Scientist: The target is the F-box protein At1g48060 from Arabidopsis thaliana: MKPQEEEEKNENMARKRSKSSSSLSIPLDIATDIFLRLPAKSVVRFSCVAKHWSSITTAPYFTNSFETRPNLLFFFKEADRFFVVTVPKPNRRPNESVSHTSSQILDSYQTPYPKHSCFTIKTESVHGLICFQRGTKPIVWNPTMRKFKPLRKPDKSWESLTVFLGYDPLERTHKVVAMPCDKASDECRILTLGSADQESWRTVKTNYKHHPSRGNRKNNYGPCRCINGVLYYLAEIDRHRLIGKFAFLGHSNVKNSLPMWVLEGEKKGEWSTYNFLPLSHYDRRLEFHFKLIGITNDGELIYVPNTVFKTFEVIYIDPIRKTFSLVKYEGVADKGFRQRNGLGEDKPLRGIQYSPNHVETLLSL

The starting binder is a nanobody, numbered sequentially rather than by an antibody scheme: DVQLVESGGGLVQPGGSLRLSCVASGFTFDWLLMGWVRQAPGKGLEWVSVISQRGQKGYADSVKGRFAISRDNAKNTLYLQMNRLKPEDTAVYYCAAQIEMTYEGEDTFDNAGQGTQVTVSS

Here is the predicted structure of the unmutated complex.
């Protein structure tokens, strides 16, 4: 055996390694950081183009680290099609108390939807996921990945239920919580998304027999929030209403103000009451056209129109700085949008649902 | 308290014209999507026309090209000009505000007036 043959073999192996390494023009840690800052649709496109990019963007570290700014998601059904639109939160103008601006939509698409689903009974968006119901069967939706995942029934004996969606920041997992509706119970079912073991419902006892409270027609927003792994929702016990751990309360017919309870510290469990000015204080003309749907993560009140015909406008109010912002979103509801999507031009859009604080997630369902 | 008062209905021959009016009170008219709905004898409510706060208009197929909706925000008044009337247009016409389009596809009209009768017959 000759030393010269081993050296040539080692040089060929070294060239092979060098050629493989030289195929990367950017260090992997820098490329990963660049991708983490891109919109989800760009990340998906890059992962379809090159296997190397696909291996980065599909890795657990990447999908767990990917996060975008919160946006307003809205969606509606027309005939047998499901339309999804994402609009950006407006830029702040620090030295203006009243502003009227225009903005473009971020994204829109059409998708098939699960048959017989009730999209008016839904959770808020929690770390990029939304949960609907089909009868007593929960359906998880990832709007970013355009995927629906039906779940097993929480309990075969339940004739009705309410579903909540939470996120555990320590485990970095979503949890689906189901409770019987219209009948007090001291049990609920919890399912952890993300693995085969996590697809089983487990029973958890609560401290009291209760059932979730319903919203009213005029304030059709979700009655719950998930904050640092704690699910807050309205509930009723023995014909009395309780605010369990709920950070927001909608319009009240009793007062000229909008009351809100705020958790002052996660560890202290203390609540403060704030009274915000109603929409009519800012502009009396708007009172009957807009409804409050929620609060941004930055503390802004979001008002959406009761009906959307050919323009789409949203009101953002910062109740602390006392600013009023009306944003007209271009590229939705107008003639161009309707023509591109085969929608009629003579009727308002039907059945619009809104999800504030929606972030994009690459989580595979 | 929101009130809507319709007027201008009556008896008219086929091919005739009528102009309906609706005066609104108790709210700020400028920012509302307004519309007309009708109920023919023995039938449910049927939407006829809508007009946005910015003057954008929509019509049901059965009236398109014959009816014209308009608004005068300074007078808090909504109008419906009805031309080339047919016997099928016979109905009670209601002015409506805050038209809500439900997810189930049924329209709701939270505020409507008493209505005005339109009869088209010879």
């Amino acid at each position: 055996m000759k030393p010269q043959e081993e050296e040539e073999k080692n040089e060929n192996m070294a060239r092979k390694r060098s050629k493989s390494s030289s195929s990367l023009s950017i260090p992997l840690d820098i490329a990963t950081d660049i991708f983490l800052r891109l919109p989800a649709k760009s990340v998906v496109r890059f992962s379809c183009v090159a296997k190397h990019w696909s291996s980065i963007t599909t890795a657990p570290y990447f999908t767990n680290s990917f996060e975008t700014r919160p946006n307003l998601l809205f969606f509606f059904k027309e005939a047998d099609r499901f339309f999804v639109v994402t609009v950006p939160k407006p830029n702040r103008r620090p030295n203006e108390s009243v502003s009227h601006t225009s903005s473009q939509i971020l994204d829109s698409y059409q998708t098939p939807y699960p048959k017989h689903s009730c999209f008016t009974i839904k959770t808020e968006s929690v770390h990029g996921l939304i949960c609907f119901q089909r009868g007593t069967k929960p359906i998880v939706w990832n709007p970013t990945m355009r995927k629906f995942k039906p779940l097993r029934k929480p309990d075969k004996s339940w004739e009705s239920l309410t579903v909540f969606l939470g996120y555990d920041p320590l485990e970095r997992t979503h949890k689906v919580v189901a409770m019987p509706c219209d009948k007090a119970s001291d049990e609920c079912r919890i399912l952890t998304l993300g693995s085969a073991d996590q697809e089983s419902w487990r029973t958890v006892k609560t401290n009291y027999k209760h059932h979730p409270s319903r919203g009213n027609r005029k304030n059709n927003y979700g009655p719950c929030r998930c904050i640092n792994g704690v699910l807050y929702y309205l509930a009723e016990i023995d014909r009395h209403r309780l605010i369990g751990k709920f950070a927001f309360l909608g319009h009240s017919n009793v007062k000229n103000s909008l009351p809100m309870w705020v958790l002052e510290g996660e560890k202290k469990g203390e609540w403060s009451t704030y009274n915000f000015l109603p929409l009519s204080h800012y502009d009396r003309r708007l009172e009957f056209h807009f409804k409050l749907i929620g609060i941004t993560n930055d503390g802004e009140l979001i008002y959406v129109p009761n009906t959307v015909f050919k323009t789409f406008e949203v009101i953002y109010i910062d109740p602390i700085r006392k600013t009023f912002s009306l944003v007209k979103y271009e590229g939705v509801a107008d003639k161009g949008f309707r023509q591109r999507n085969g929608l009629g031009e003579d009727k308002p859009l039907r059945g619009i649902q809104y999800s504030p604080n929606h972030v994009e997630t690459l989580l595979s369902l | 308290d929101v009130q809507l008062v319709e007027s201008g209905g009556g008896l008219v021959q086929p091919g005739g014209s009528l102009r309906l009016s609706c005066v609104a009170s108790g709210f700020t008219f400028d920012w509302l999507l307004m519309g007309w709905v009708r109920q023919a004898p023995g039938k449910g409510l049927e939407w006829v026309s809508v007009i946005s706060q910015r003057g954008q208009k929509g019509y049901a197929d059965s009236v398109k090209g014959r009816f014209a909706i308009s608004r005068d925000n300074a007078k808090n008044t909504l109008y419906l000009q009805m031309n080339r009337l047919k016997p099928e247009d016979t109905a009670v016409y209601y002015c409506a505000a805050q038209i809500e389009m439900t997810y189930e596809g049924e329209d709701t009209f939270d505020n409507a007036g008493q209505g005005t009768q339109v009869t088209v017959s010879s």

Colleague: All structures and outcomes here are computed predictions, plausible but unverified by measurement.

Scientist: How would V50I with Y103M change the binder's engagement with the target?

Colleague: Predicted engagement stays about the same. The start has no reliable placement on the target, while here I50 rests against target F309 and P348, and M103 against target G351. These contacts bring no clear advantage, so the start remains the running best.

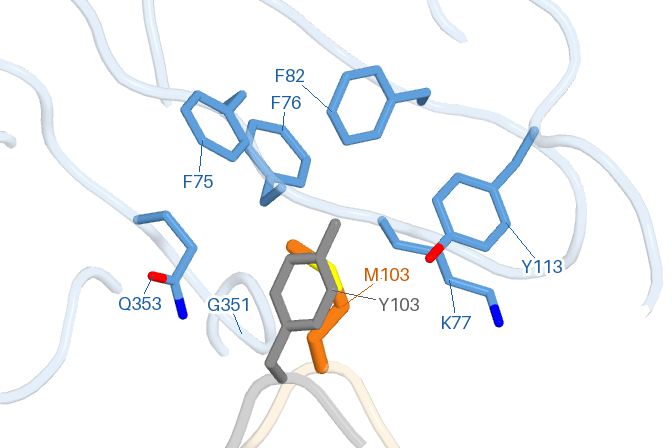
Binder mutation Y103M, with the old side chain gray, the new one orange, and target residues including F82, Y113 and G351 blue. Throughout, dashed lines are the polar contacts of just the one model drawn; only those that persist from model to model count as bonds in the text.

Scientist: Predict the effect of R54T with E100V on complex formation.

Colleague: It is predicted to be disfavoured. Two charged side chains become short and neutral, but neither design settles into a dependable pose, so contacts cannot explain the decline. Both mutations are dropped.

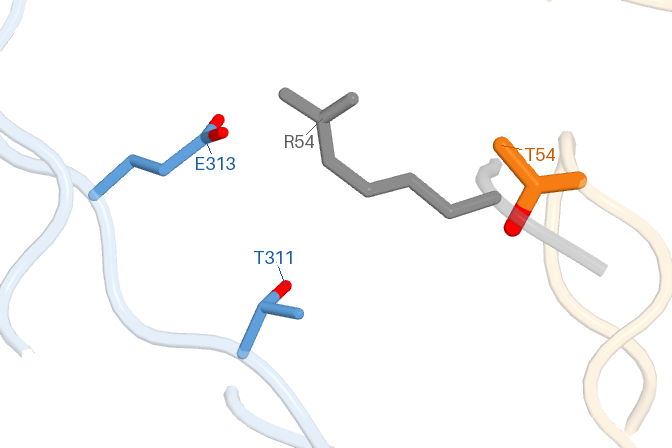
Binder mutation R54T, with target T311 and E313.

Scientist: What would you expect Q56E with Y103W to do to binding strength?

Colleague: I expect them to strengthen it. The binder now has a defined position, with E56 against target F309 and K310. W103 sits among target F75, F76, K77, F82, Y113, F119, G351 and Q353, and hydrogen-bonds to Y113. The larger indole plausibly fills this aromatic pocket better than tyrosine, though either mutation could contribute. Both enter the running best.

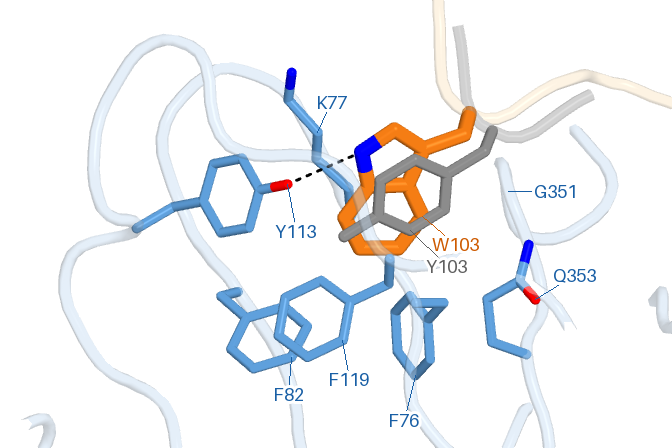
Binder mutation Y103W, with target residues including K77, F82, Y113 and F119.

Scientist: Does I99M with W103Y make it bind better?

Colleague: No, predicted binding is far worse, and neither is kept. Before, I99 grazes target T307 and W103 occupies the aromatic pocket; afterwards, the binder's placement is uncertain. Losing the indole is a likely cause, but the methionine may also matter.

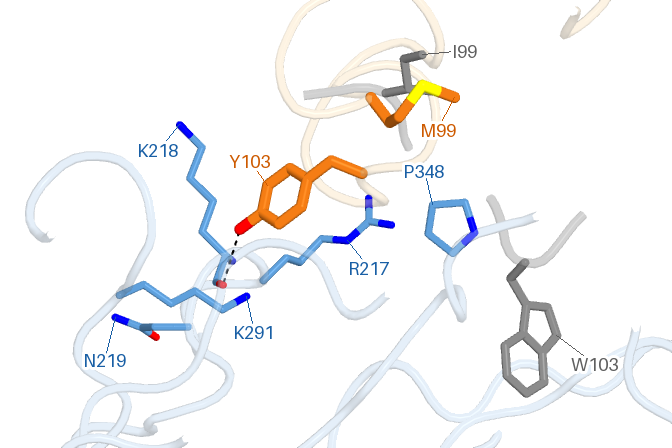
Binder mutations W103Y and I99M, with the old binder overlaid on the new pose and target residues including R217, K218 and P348.

Scientist: How would W103Y with E104G change engagement?

Colleague: It weakens in the model, so the running best stands. E104 has no consistent target contact to lose, whereas W103 has its pocket, and the pose again becomes unreliable. Both returns to tyrosine point to the tryptophan's importance, although neither isolates it, and glycine could also loosen the loop.

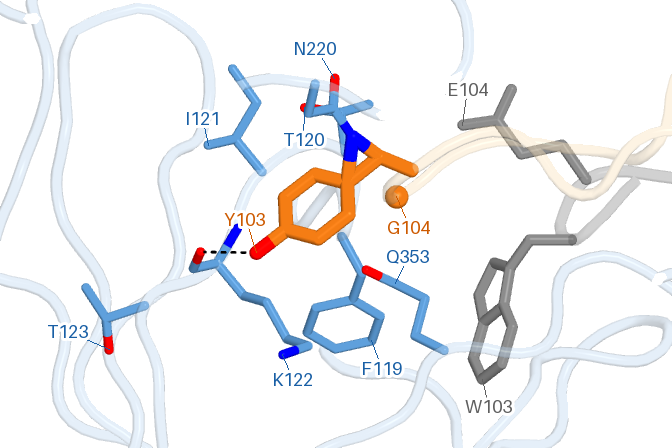
Binder mutations W103Y and E104G, with the old binder overlaid on the new pose and target residues including F119, T120 and Q353.

Scientist: What is the prediction for complex formation with G58N?

Colleague: It is predicted to be strongly disfavoured. G58 only brushes target F309 and D346, yet with asparagine there is no convincing pose. The position may lack room for a side chain, or need a backbone shape that favours glycine. G58 stays.

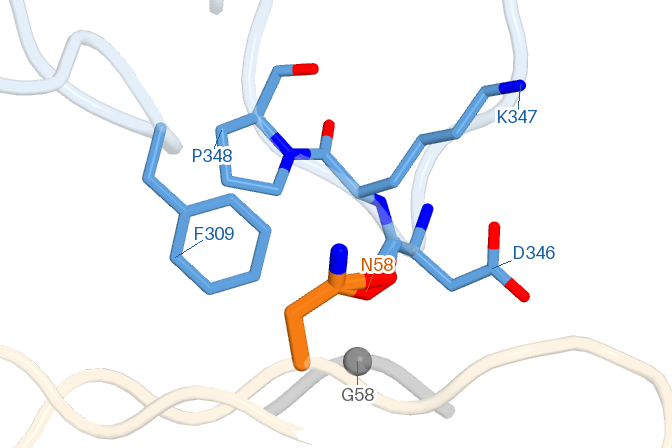
Binder mutation G58N, with target F309, D346, K347 and P348.

Scientist: What should D107W do to binding strength, if anything?

Colleague: It is expected to strengthen it greatly. The aspartate's salt bridge to target R350 gives way to tryptophan packing against target K347 and P348. Elsewhere, binder D30 reaches target R285, and binder W31 reaches target E313 and L326. Covering proline and the lysine's hydrocarbon stem with a broad ring probably outweighs the lost charge pair. W107 joins the running best.

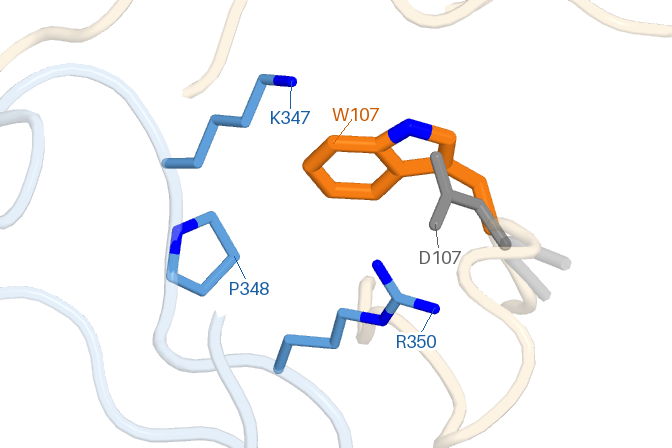
Binder mutation D107W, with target K347, P348 and R350.

Scientist: Does L32F improve binding?

Colleague: No, modelled binding is much worse, so L32 stays. Either side chain meets target F288, but the neighbours rearrange. Binder F27 loses target F288, binder D30 loses target R285, and binder W31 trades target L286 for F288. Binder Q53 gains packing and a hydrogen bond with target H289, apparently too little to compensate. The bulkier ring may crowd this helical patch.

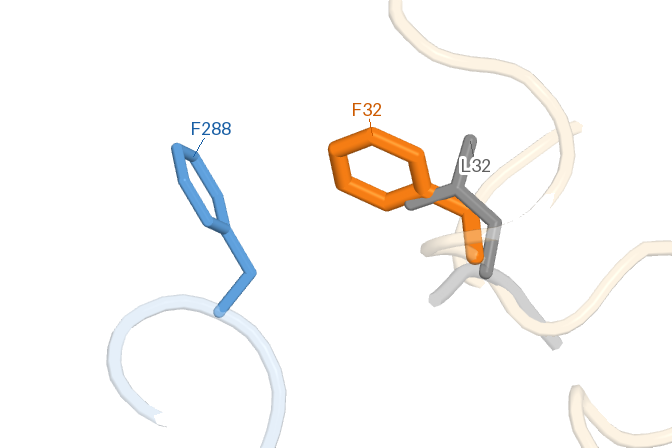
Binder mutation L32F, with the old binder overlaid on the new pose and target F288.

Scientist: How would Y59R with M101V alter engagement?

Colleague: It is predicted to be essentially unchanged, and neither is carried forward. Position 59 keeps its backbone hydrogen bond to target D346, and position 101 its backbone pairing with target G351, which may explain the tolerance. V101 still touches target R350 but swaps K347 for P348.

Binder R54 gains contact with target K328 but loses its hydrogen bond to T311, and binder W103 adds target T120. Binder E56 leaves target F309, and binder K64 loses its salt bridge to target D346. The exchanges seem to balance.

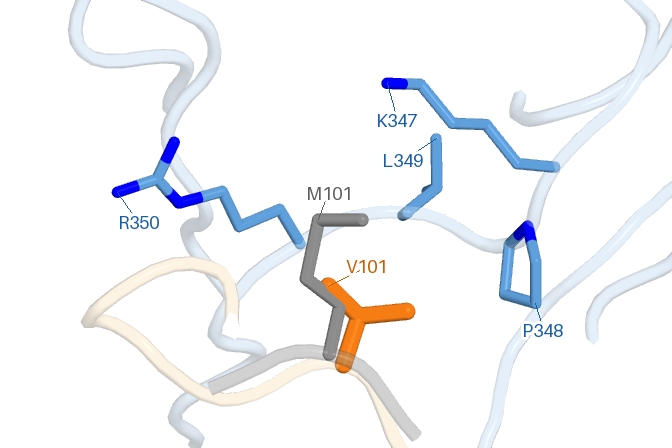
Binder mutation M101V, with target K347, P348, L349 and R350.

Scientist: Predict how W31F with M101E affects complex formation.

Colleague: It is predicted to be disfavoured, so both are set aside. F31 retains target R285 and L286 and makes a backbone hydrogen bond to H289, but lacks tryptophan's packing against H289, F290, E313 and L326. E101 keeps the bond to target G351 and forms salt bridges with K347 and R350, which methionine merely lies against.

Binder V50 and Q53 gain target P348 and H289 respectively, while binder D30 loses target R285, and binder L33 and I99 lose contacts with target T307. The smaller ring may cost more than the salt bridges return, but the two effects cannot be separated.

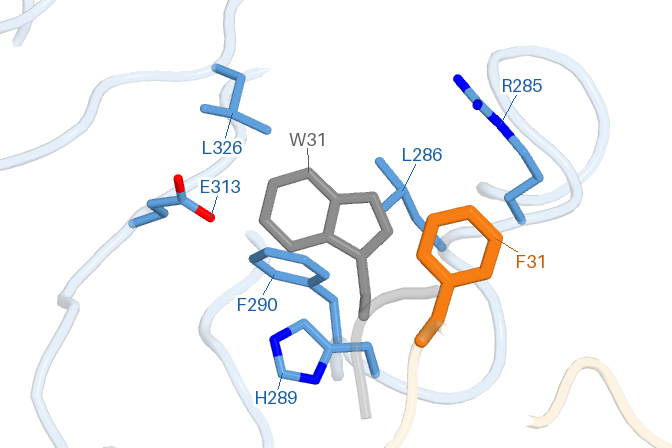
Binder mutation W31F, with target R285, L286, H289, F290, E313 and L326.

Scientist: What would you expect from G58N now that W107 is present?

Colleague: I expect much weaker binding again. Glycine's light touch on target F309 and D346 gives way to an uncertain pose. W107 apparently cannot offset the asparagine's cost, so G58 remains.

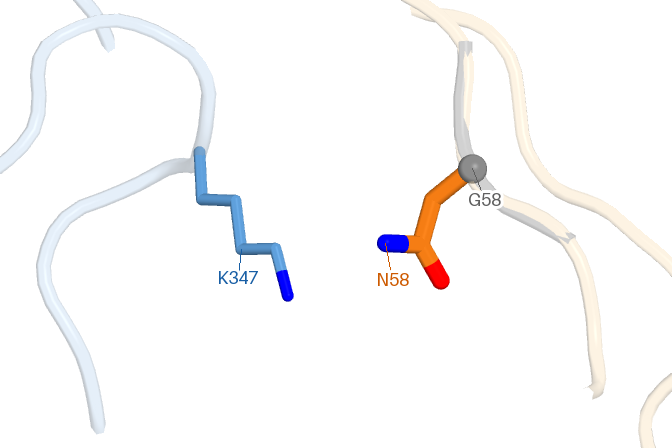
Binder mutation G58N, with the old binder overlaid on the new pose and target K347.

Scientist: Does M101I with N111Y make it bind better?

Colleague: Yes, predicted binding goes up. I101 preserves methionine's contacts with target K347, R350 and G351 and adds P348. N111 has no lasting partner, whereas Y111 leans on target F288. Binder E100 also gains a salt bridge to target K218, while binder W31 loses target E313. Extra nonpolar contact at either site could explain the gain, and the pair enters the running best.

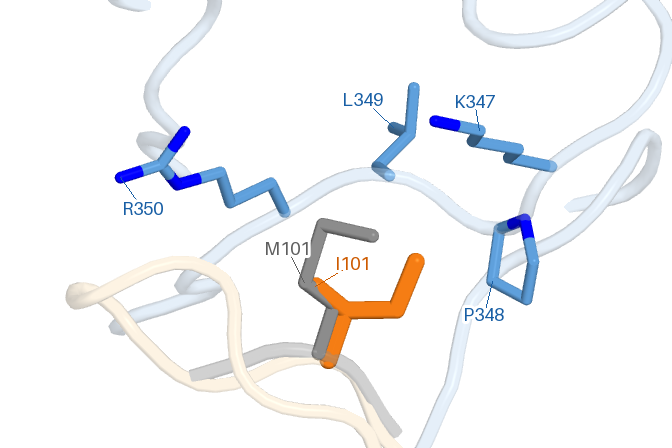
Binder mutation M101I, with target K347, P348, L349 and R350.

Scientist: How would L32F with E56W change engagement?

Colleague: It weakens sharply in the prediction, and neither is retained. L32 lies against target F288 and H289, and E56 against target F309 and K310; with both enlarged, the binder cannot be placed reliably. Crowding by F32 would fit its earlier result, leaving the role of W56 unclear.

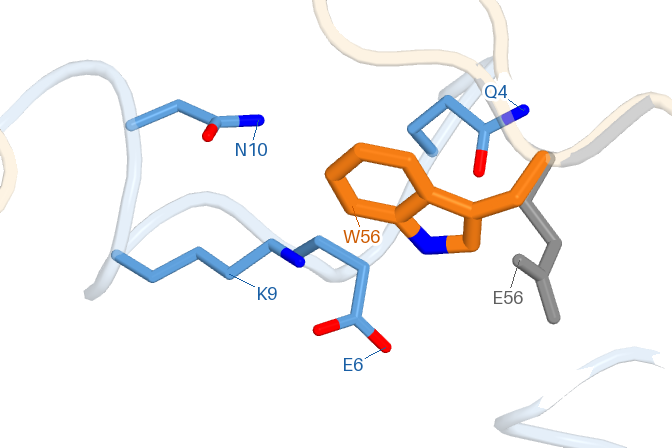
Binder mutation E56W, with the old binder overlaid on the new pose and target Q4, E6, K9 and N10.

Scientist: Predict the effect of T102Y on complex formation.

Colleague: It is predicted to be heavily disfavoured. T102 skims target R350 and G351, whereas Y102 meets target R217 and the pose shifts. Binder W31 trades target L286 and H289 for R284 and F288, binder S52 gains target F309, and binder F27 loses target F288. The large ring probably pushes the binder out of register, so T102 stays.

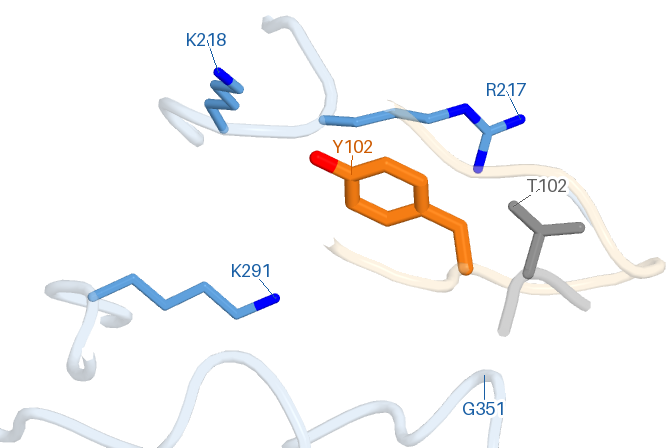
Binder mutation T102Y, with target R217, K218, K291 and G351.

Scientist: Which design comes out best overall?

Colleague: The one carrying Q56E, M101I, Y103W, D107W and N111Y, which is predicted to be far better than the start and has a confidently modelled interface: DVQLVESGGGLVQPGGSLRLSCVASGFTFDWLLMGWVRQAPGKGLEWVSVISQRGEKGYADSVKGRFAISRDNAKNTLYLQMNRLKPEDTAVYYCAAQIEITWEGEWTFDYAGQGTQVTVSS

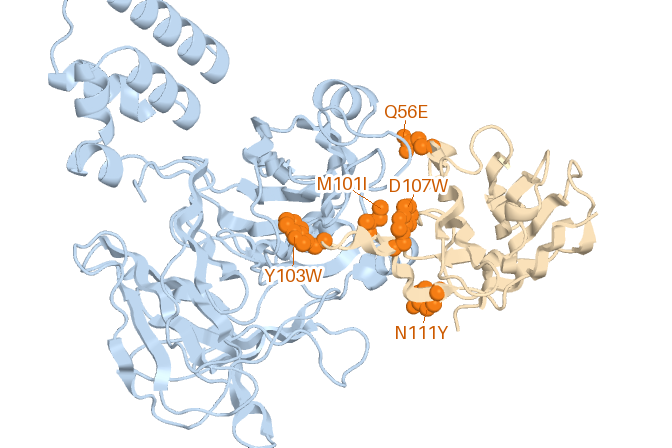
The whole final complex, with the target pale blue, the binder pale orange, and side chains that differ from the start as orange spheres.

Scientist: What does this target want from a binder?

Colleague: The predictions favour large aromatics at particular sites: W103 in the pocket lined by target F82, Y113 and F119, W107 over target K347 and P348, and W31 against target R285, L286, H289 and F290. Of these, only W107 has its benefit isolated. They also favour a nonpolar residue such as isoleucine at binder 101, its backbone paired with target G351, and binder F27, L32 and Y111 around target F288.

Complementary charges accompany this packing. Binder E100 and D110 pair with target K218, D110 also with target R217, binder R54 with target E313, and binder K64 with target D346.

A light contact does not imply spare room. The predictions favour keeping binder G58, T102 and L32, and avoiding asparagine at 58, tyrosine at 102 and phenylalanine at 32.